Client: The target is a HAD-like domain containing protein from an uncultured Caudovirales phage.

Target sequence: MKLSFDFDGTLSRIDVQEYAKSLVESGHEVWIITSRYSAEAGMEKGWPWIEQQNLAVFSVAEECGILTERIIFTNGEAKINWIKSQGFAFHLDDDVDELMKISEGQDPCRPVNVDHFEWKKTCNVR

Starting nanobody, numbered sequentially: EVQLVESGGGVVQPGGSLRLSCVASRITDPLKYMAWYRQTPGNQRDWLATIADYGETFYADSVKGRFTVSRDNAKNTVYLQMNSLRPEDTALYYCRDVMGDYWGQGTLVTVSS

Co-folded model of the target and the binder:
């Protein structure tokens, strides 16, 4: 399956990292989609600290076995713009507004709120 | 519009310490990024440190380990603790509201024996 995870409030959590790592080890295609700015976009805005800020994203991706080319920085844009028509089965996030935009879309991707009790049962990956 | 006032600059010997303050006024919410810069005559302002509204901090390599940025949201104040000061740290120090692109007037730091 193809899945995407938010970073802040989602993959930044150890329990979510363990789940994402297990999906990668099982041969699933795992992506990170974050509203953070890319280092390049940050430099264009004169924000040199963005590269330092993003080191945590790359460190977690490496620990989970998520390929660098599967990390998307939306630069503050809505995540549905990168999820729509891309074959994602699930998107895991803690941001209710982002999850609602996905749910209200005409895309088969299923939003999963990692702050809900038993969120892993909602994300029924085999 | 945001107003920023720096203070705490002065003359200090090499190896000494200073704490700069930046008080923000005319704000309704904590500013997302507050940053410290410094400028020597004839040069552009150099970025030193940034603090996010949730407290995460970032540093330029030239000051990492010697300078510490912090904030007190109750006082709308950002601090720069400068330790192990060197003559090359002599500059005019500015704080900046990054998202609004507002700057303070600067506070002068002189490091000399």

Consultant: Every structure and outcome here is a computed prediction, with no laboratory measurement behind it.

Client: The first trial changes the nanobody's Y to F at position 33. What happens?

Consultant: It is predicted to impair binding. Y33, in CDR1, lies against the target's W49 and hydrogen-bonds to its Q53. Phenylalanine yields no reliable pose, which suggests the missing hydroxyl matters.

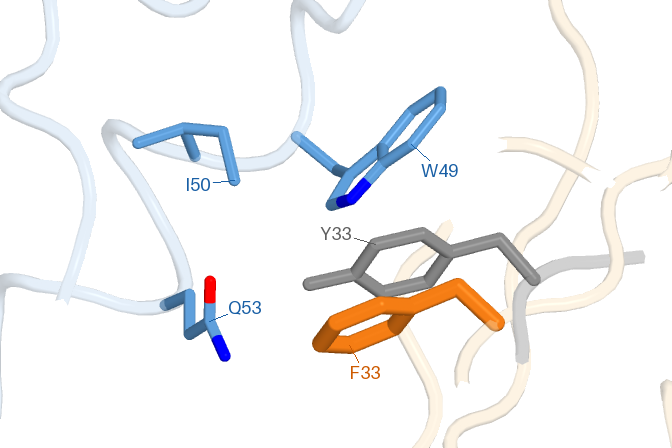
Y to F at position 33 near target W49, I50 and Q53, with the old side chain gray, the new one orange and target residues blue. The close-ups each come from a single predicted structure, whose polar contacts are dashed; the text goes by what most predictions agree on, which may be fewer bonds.

Client: And Y to L at position 33?

Consultant: That is also predicted to impair binding, with no dependable pose. Leucine is hydrophobic, but offers neither a ring for the target's W49 nor a hydrogen bond for its Q53.

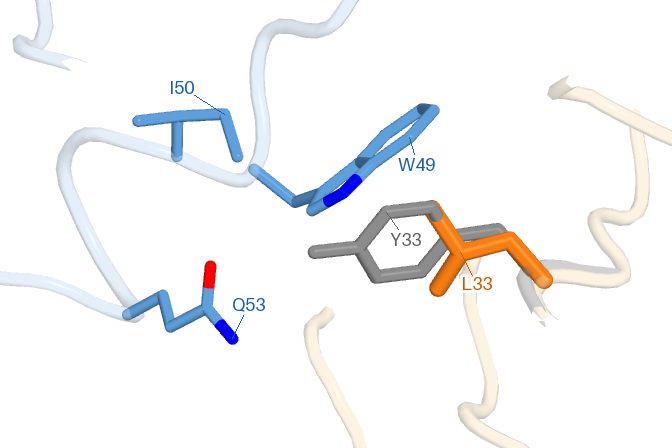
Y to L at position 33, overlaid on the earlier pose, near target W49, I50 and Q53.

Client: What about M to P at position 99, in CDR3?

Consultant: This substitution is predicted to improve binding, and gives the new working design. Proline keeps methionine's contact with the target's W47, while the binder's R96 gains a hydrogen bond to the backbone of target K45. Proline may stiffen the loop, and its ring suits a tryptophan's flat face.

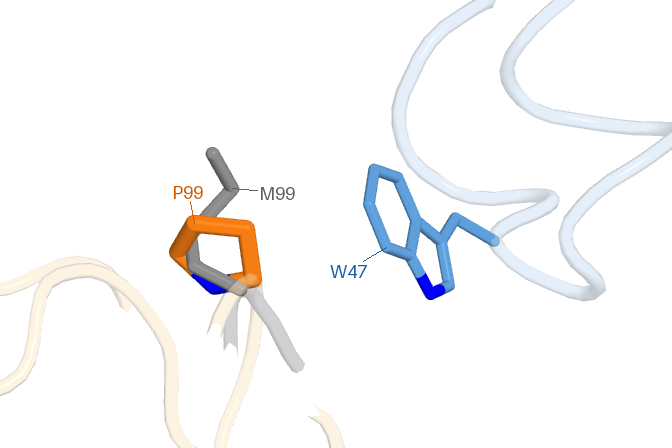
M to P at position 99 beside target W47, with the old binder overlaid on the new pose.

Client: Next come R to M at position 96 and V to A at position 98, together.

Consultant: The pair is predicted to improve binding, so both join the working design. M96 gives up arginine's hydrogen bond and only grazes the target's W47 and W49. A98 rests against both tryptophans, as valine did, and the binder's Y33 now reaches target I50. Less bulk may allow a closer fit, but neither substitution can take the credit alone.

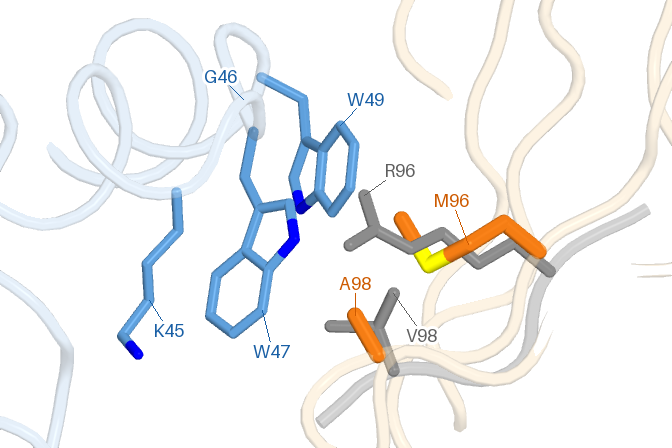
R to M at position 96 and V to A at position 98, near target K45, G46, W47 and W49.

Client: How does M to W at position 96 compare?

Consultant: It is predicted to impair binding. Tryptophan makes fuller contact with the target's W47 and W49 than methionine does, so the contacts don't explain the loss.

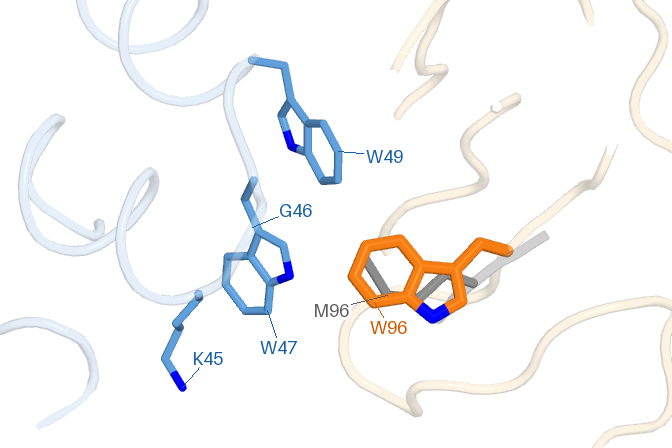
M to W at position 96 near target K45, G46, W47 and W49.

Client: What does Y to R at position 33 do?

Consultant: It is predicted to impair binding severely. Tyrosine nestles against the target's W49, I50 and Q53 and hydrogen-bonds to Q53, whereas arginine holds no lasting contact. A flexible, charged side chain seems a poor replacement for a ring with a hydroxyl.

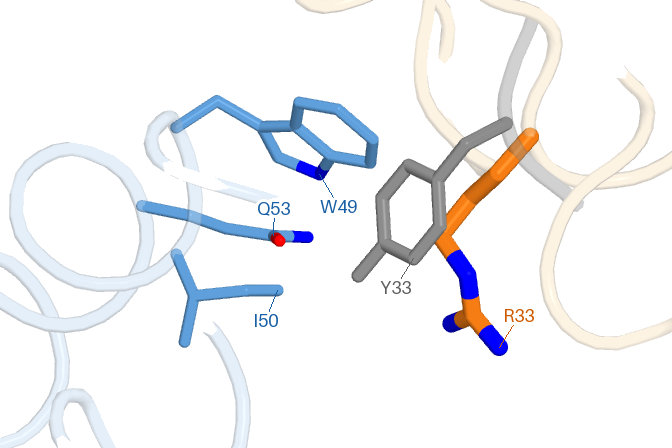
Y to R at position 33 near target W49, I50 and Q53.

Client: In CDR2, what about F to L at position 58?

Consultant: Leucine is predicted to impair binding. F58 spans the target's W49, Q52 and Q53, but L58 misses Q53, and the binder's Y33 loses its hydrogen bond there. The binder's K32 gains a salt bridge to target D8, though it also nears the like-charged R36. The broad ring probably supports the arrangement around Q53.

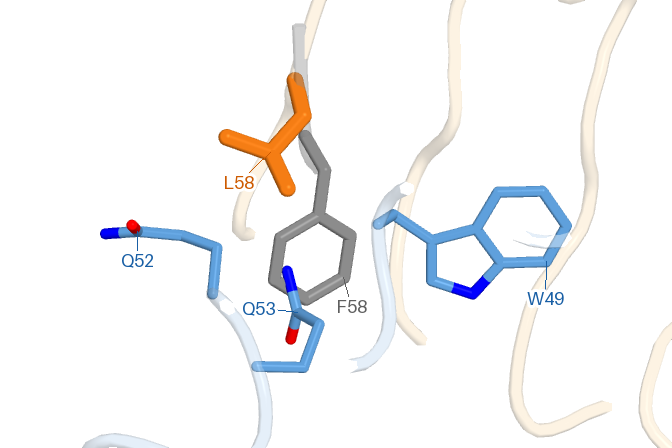
F to L at position 58 near target W49, Q52 and Q53.

Client: Now A to I at position 98, with P to G at position 99?

Consultant: Together they are predicted to impair binding sharply. In the working design, A98 meets the target's W47 and W49, and P99 its Y37 and W47. The variant has no trustworthy pose. Isoleucine could crowd the site or glycine loosen the loop, and this trial can't separate the two.

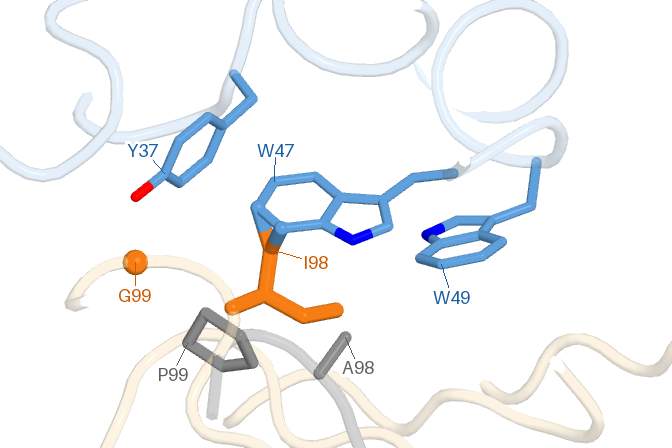
A to I at position 98 and P to G at position 99, near target Y37, W47 and W49.

Client: And F to K at position 58?

Consultant: Lysine is predicted to impair binding greatly, and no convincing pose emerges. It replaces the ring covering the target's W49, Q52 and Q53 with a charged chain, which is probably costly to bury.

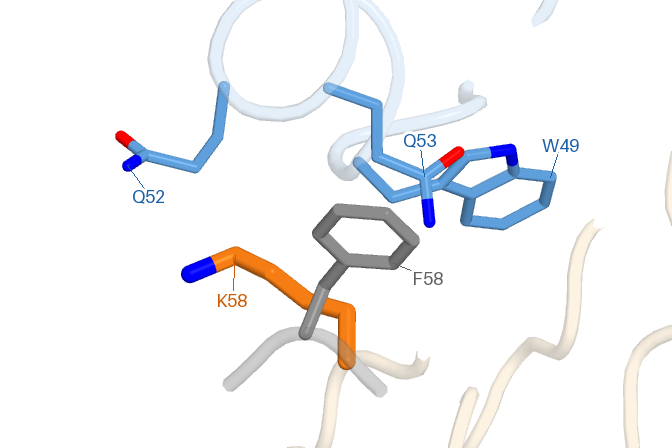
F to K at position 58 near target W49, Q52 and Q53.

Client: What follows from A to Y at position 98?

Consultant: It is predicted to impair binding heavily, leaving no reliable pose. Alanine's methyl group already touches the target's W47 and W49, so there may be no room for a ring.

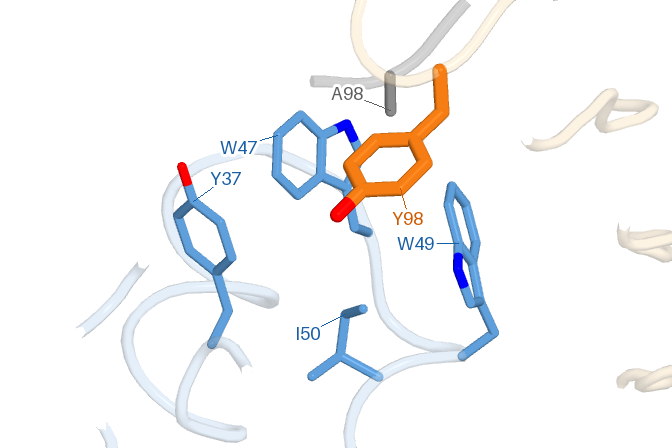
A to Y at position 98 near target Y37, W47, W49 and I50.

Client: And A to Q at position 98?

Consultant: Glutamine too is predicted to impair binding severely, without a settled pose. It is longer and more polar than alanine, and both traits may be unwelcome against the target's two tryptophans.

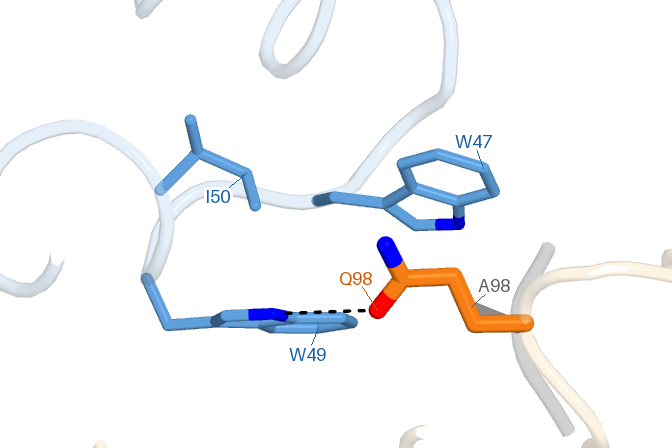
A to Q at position 98 near target W47, W49 and I50.

Client: How about T to N at position 50, in CDR2?

Consultant: This one is predicted to impair binding markedly. Asparagine keeps threonine's contact with the target's W49 and adds a hydrogen bond to Q53. The binder's K32 and Y54 also gain hydrogen bonds, to target S35 and R36 respectively. However, the binder's Y33 loses Q53, and its framework Y37 loses a hydrogen bond to the backbone of target G46. The new bonds seem to come at the expense of a better arrangement.

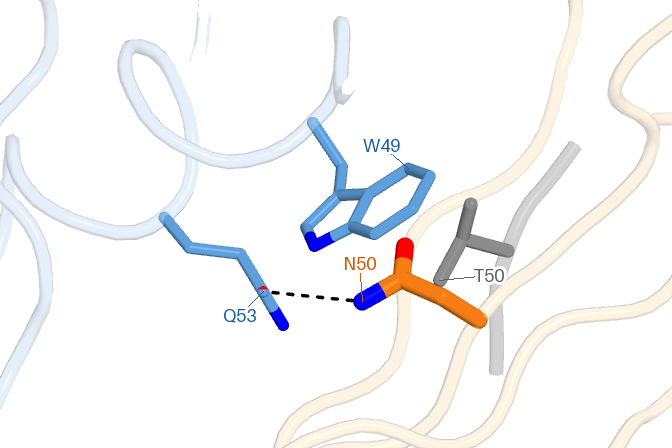
T to N at position 50 near target W49 and Q53.

Client: What does A to I at position 98 do by itself?

Consultant: Even alone, it is predicted to impair binding greatly. I98 still meets the target's W47 and W49, but the binder's Y33 loses target I50 and its P99 loses target W47. The extra bulk plausibly props the surfaces apart, and could account for the earlier result with glycine.

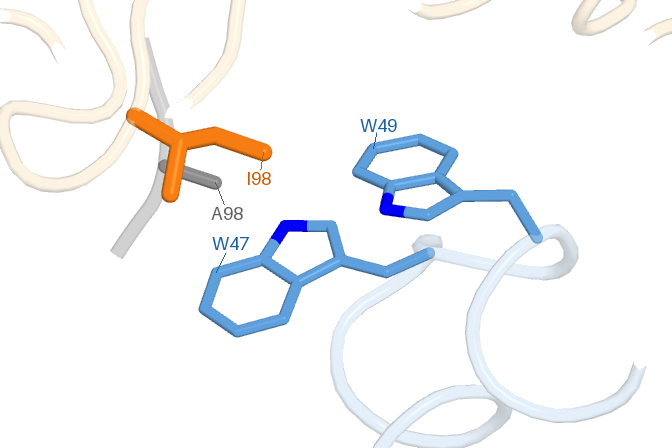
A to I at position 98 near target W47 and W49.

Client: And Y to N at position 54, in CDR2?

Consultant: Asparagine is predicted to improve binding and is carried into the working design. Y54 has no consistent target contact, and N54 merely brushes the target's Q53, so the contacts say little about why.

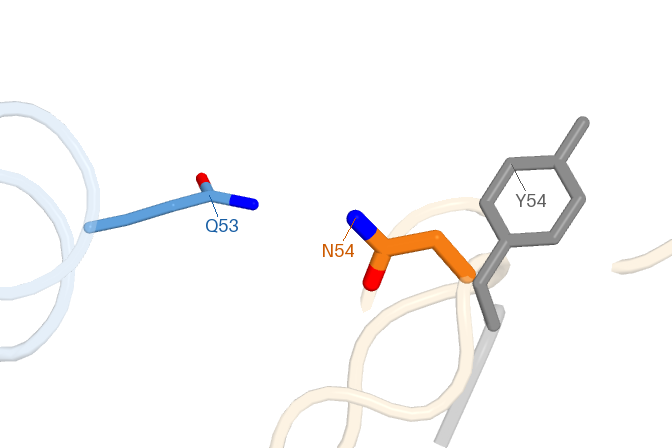
Y to N at position 54 near target Q53.

Client: What about A to W at position 35, in CDR1?

Consultant: It is predicted to impair binding drastically, with no credible pose. A35 sits against the target's W49, and a large ring would probably occupy the space that W49 needs.

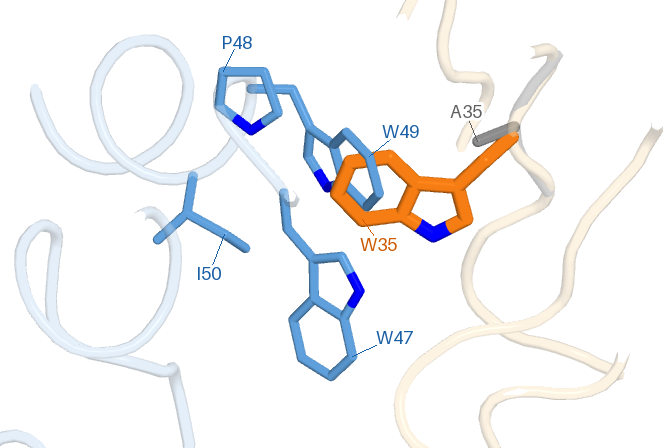
A to W at position 35, overlaid on the earlier pose, near target W47, P48, W49 and I50.

Client: How does P to W at position 99 fare?

Consultant: The substitution is predicted to impair binding substantially. Proline fits against the target's Y37 and W47, while tryptophan only skims W47. The binder's Y59 gains a backbone hydrogen bond to target Q52, but its E56 loses one to Q53. A compact ring apparently suits this spot better.

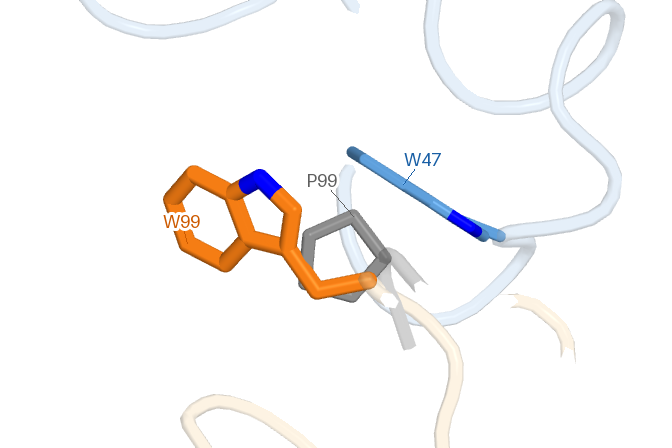
P to W at position 99 beside target W47, with the old binder overlaid on the new pose.

Client: Then F to S at position 58, with P to Y at position 99?

Consultant: The combination is predicted to impair binding. S58 still touches the target's W49 and hydrogen-bonds to Q52 and Q53, while Y99 keeps target W47 but loses Y37. The binder's E56 gains a salt bridge to target R36, and its Y59 a backbone hydrogen bond to Q52. Yet the binder's Y33 and E56 both lose their hydrogen bonds to Q53. That may outweigh the gains, though neither substitution can be singled out.

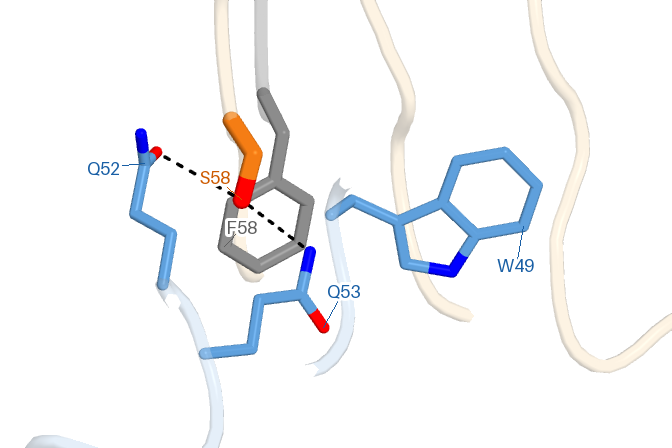
F to S at position 58 near target W49, Q52 and Q53.

Client: What about T to Y at position 50, with Y to L at position 59?

Consultant: These are predicted to impair binding severely, and no reliable pose results. T50 lies against the target's W49, whereas Y59 hardly reaches its Q52. Crowding at position 50 is the likelier cause, but that is an inference.

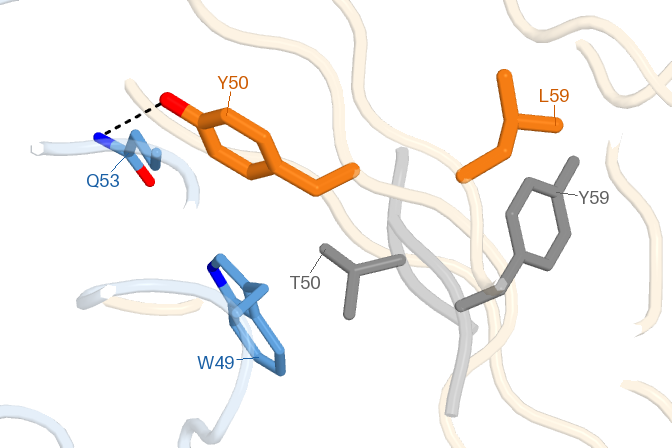
T to Y at position 50 and Y to L at position 59, near target W49 and Q53.

Client: And Y to T at position 59?

Consultant: It is predicted to leave binding essentially unchanged, and the working design stays as it is. Threonine loses tyrosine's faint contact with the target's Q52, which suggests this side chain contributes little.

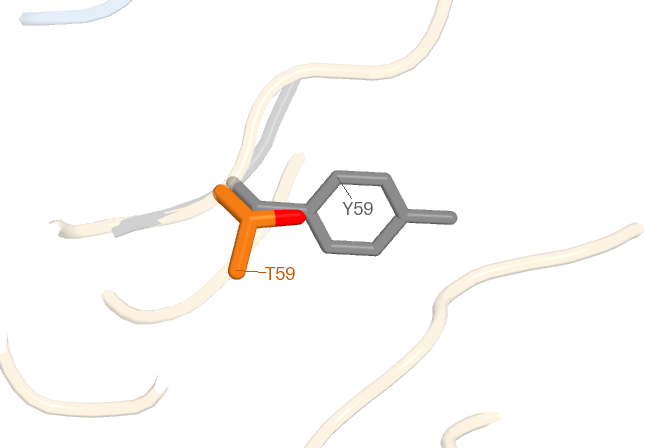
Y to T at position 59, with no target residue close enough to be drawn.

Client: Which design is best overall?

Consultant: The one carrying N54, M96, A98 and P99. It is predicted to bind far better than the starting nanobody, with moderate confidence in the modelled interface.

Final sequence: EVQLVESGGGVVQPGGSLRLSCVASRITDPLKYMAWYRQTPGNQRDWLATIADNGETFYADSVKGRFTVSRDNAKNTVYLQMNSLRPEDTALYYCMDAPGDYWGQGTLVTVSS

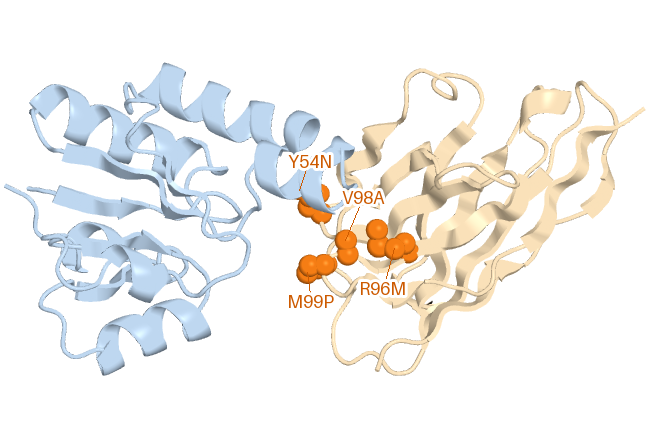
The final complex, with the target pale blue, the binder pale orange and side chains that differ from the start as orange spheres.

Client: So what does this target want from a binder?

Consultant: The predictions favor a close fit around the target's W47 and W49, plus hydrogen bonds to its Q53. On the binder, that means tyrosine at 33 for both ring and hydroxyl, phenylalanine at 58, small residues at 35, 50 and 98, and proline at 99. The binder's framework W47 covers target P48 and W49, while its Y37 and E56 hydrogen-bond to the G46 backbone and Q53 respectively, though none of those three is varied here. At the edges, asparagine is preferred to tyrosine at 54, methionine to tryptophan at 96, and position 59 tolerates threonine.

The predictions argue against bulk at 35 or 98, tryptophan at 99, positive charge at 33 or 58, and new polar contacts that cost the binder's Y33 its hydrogen bond to the target's Q53.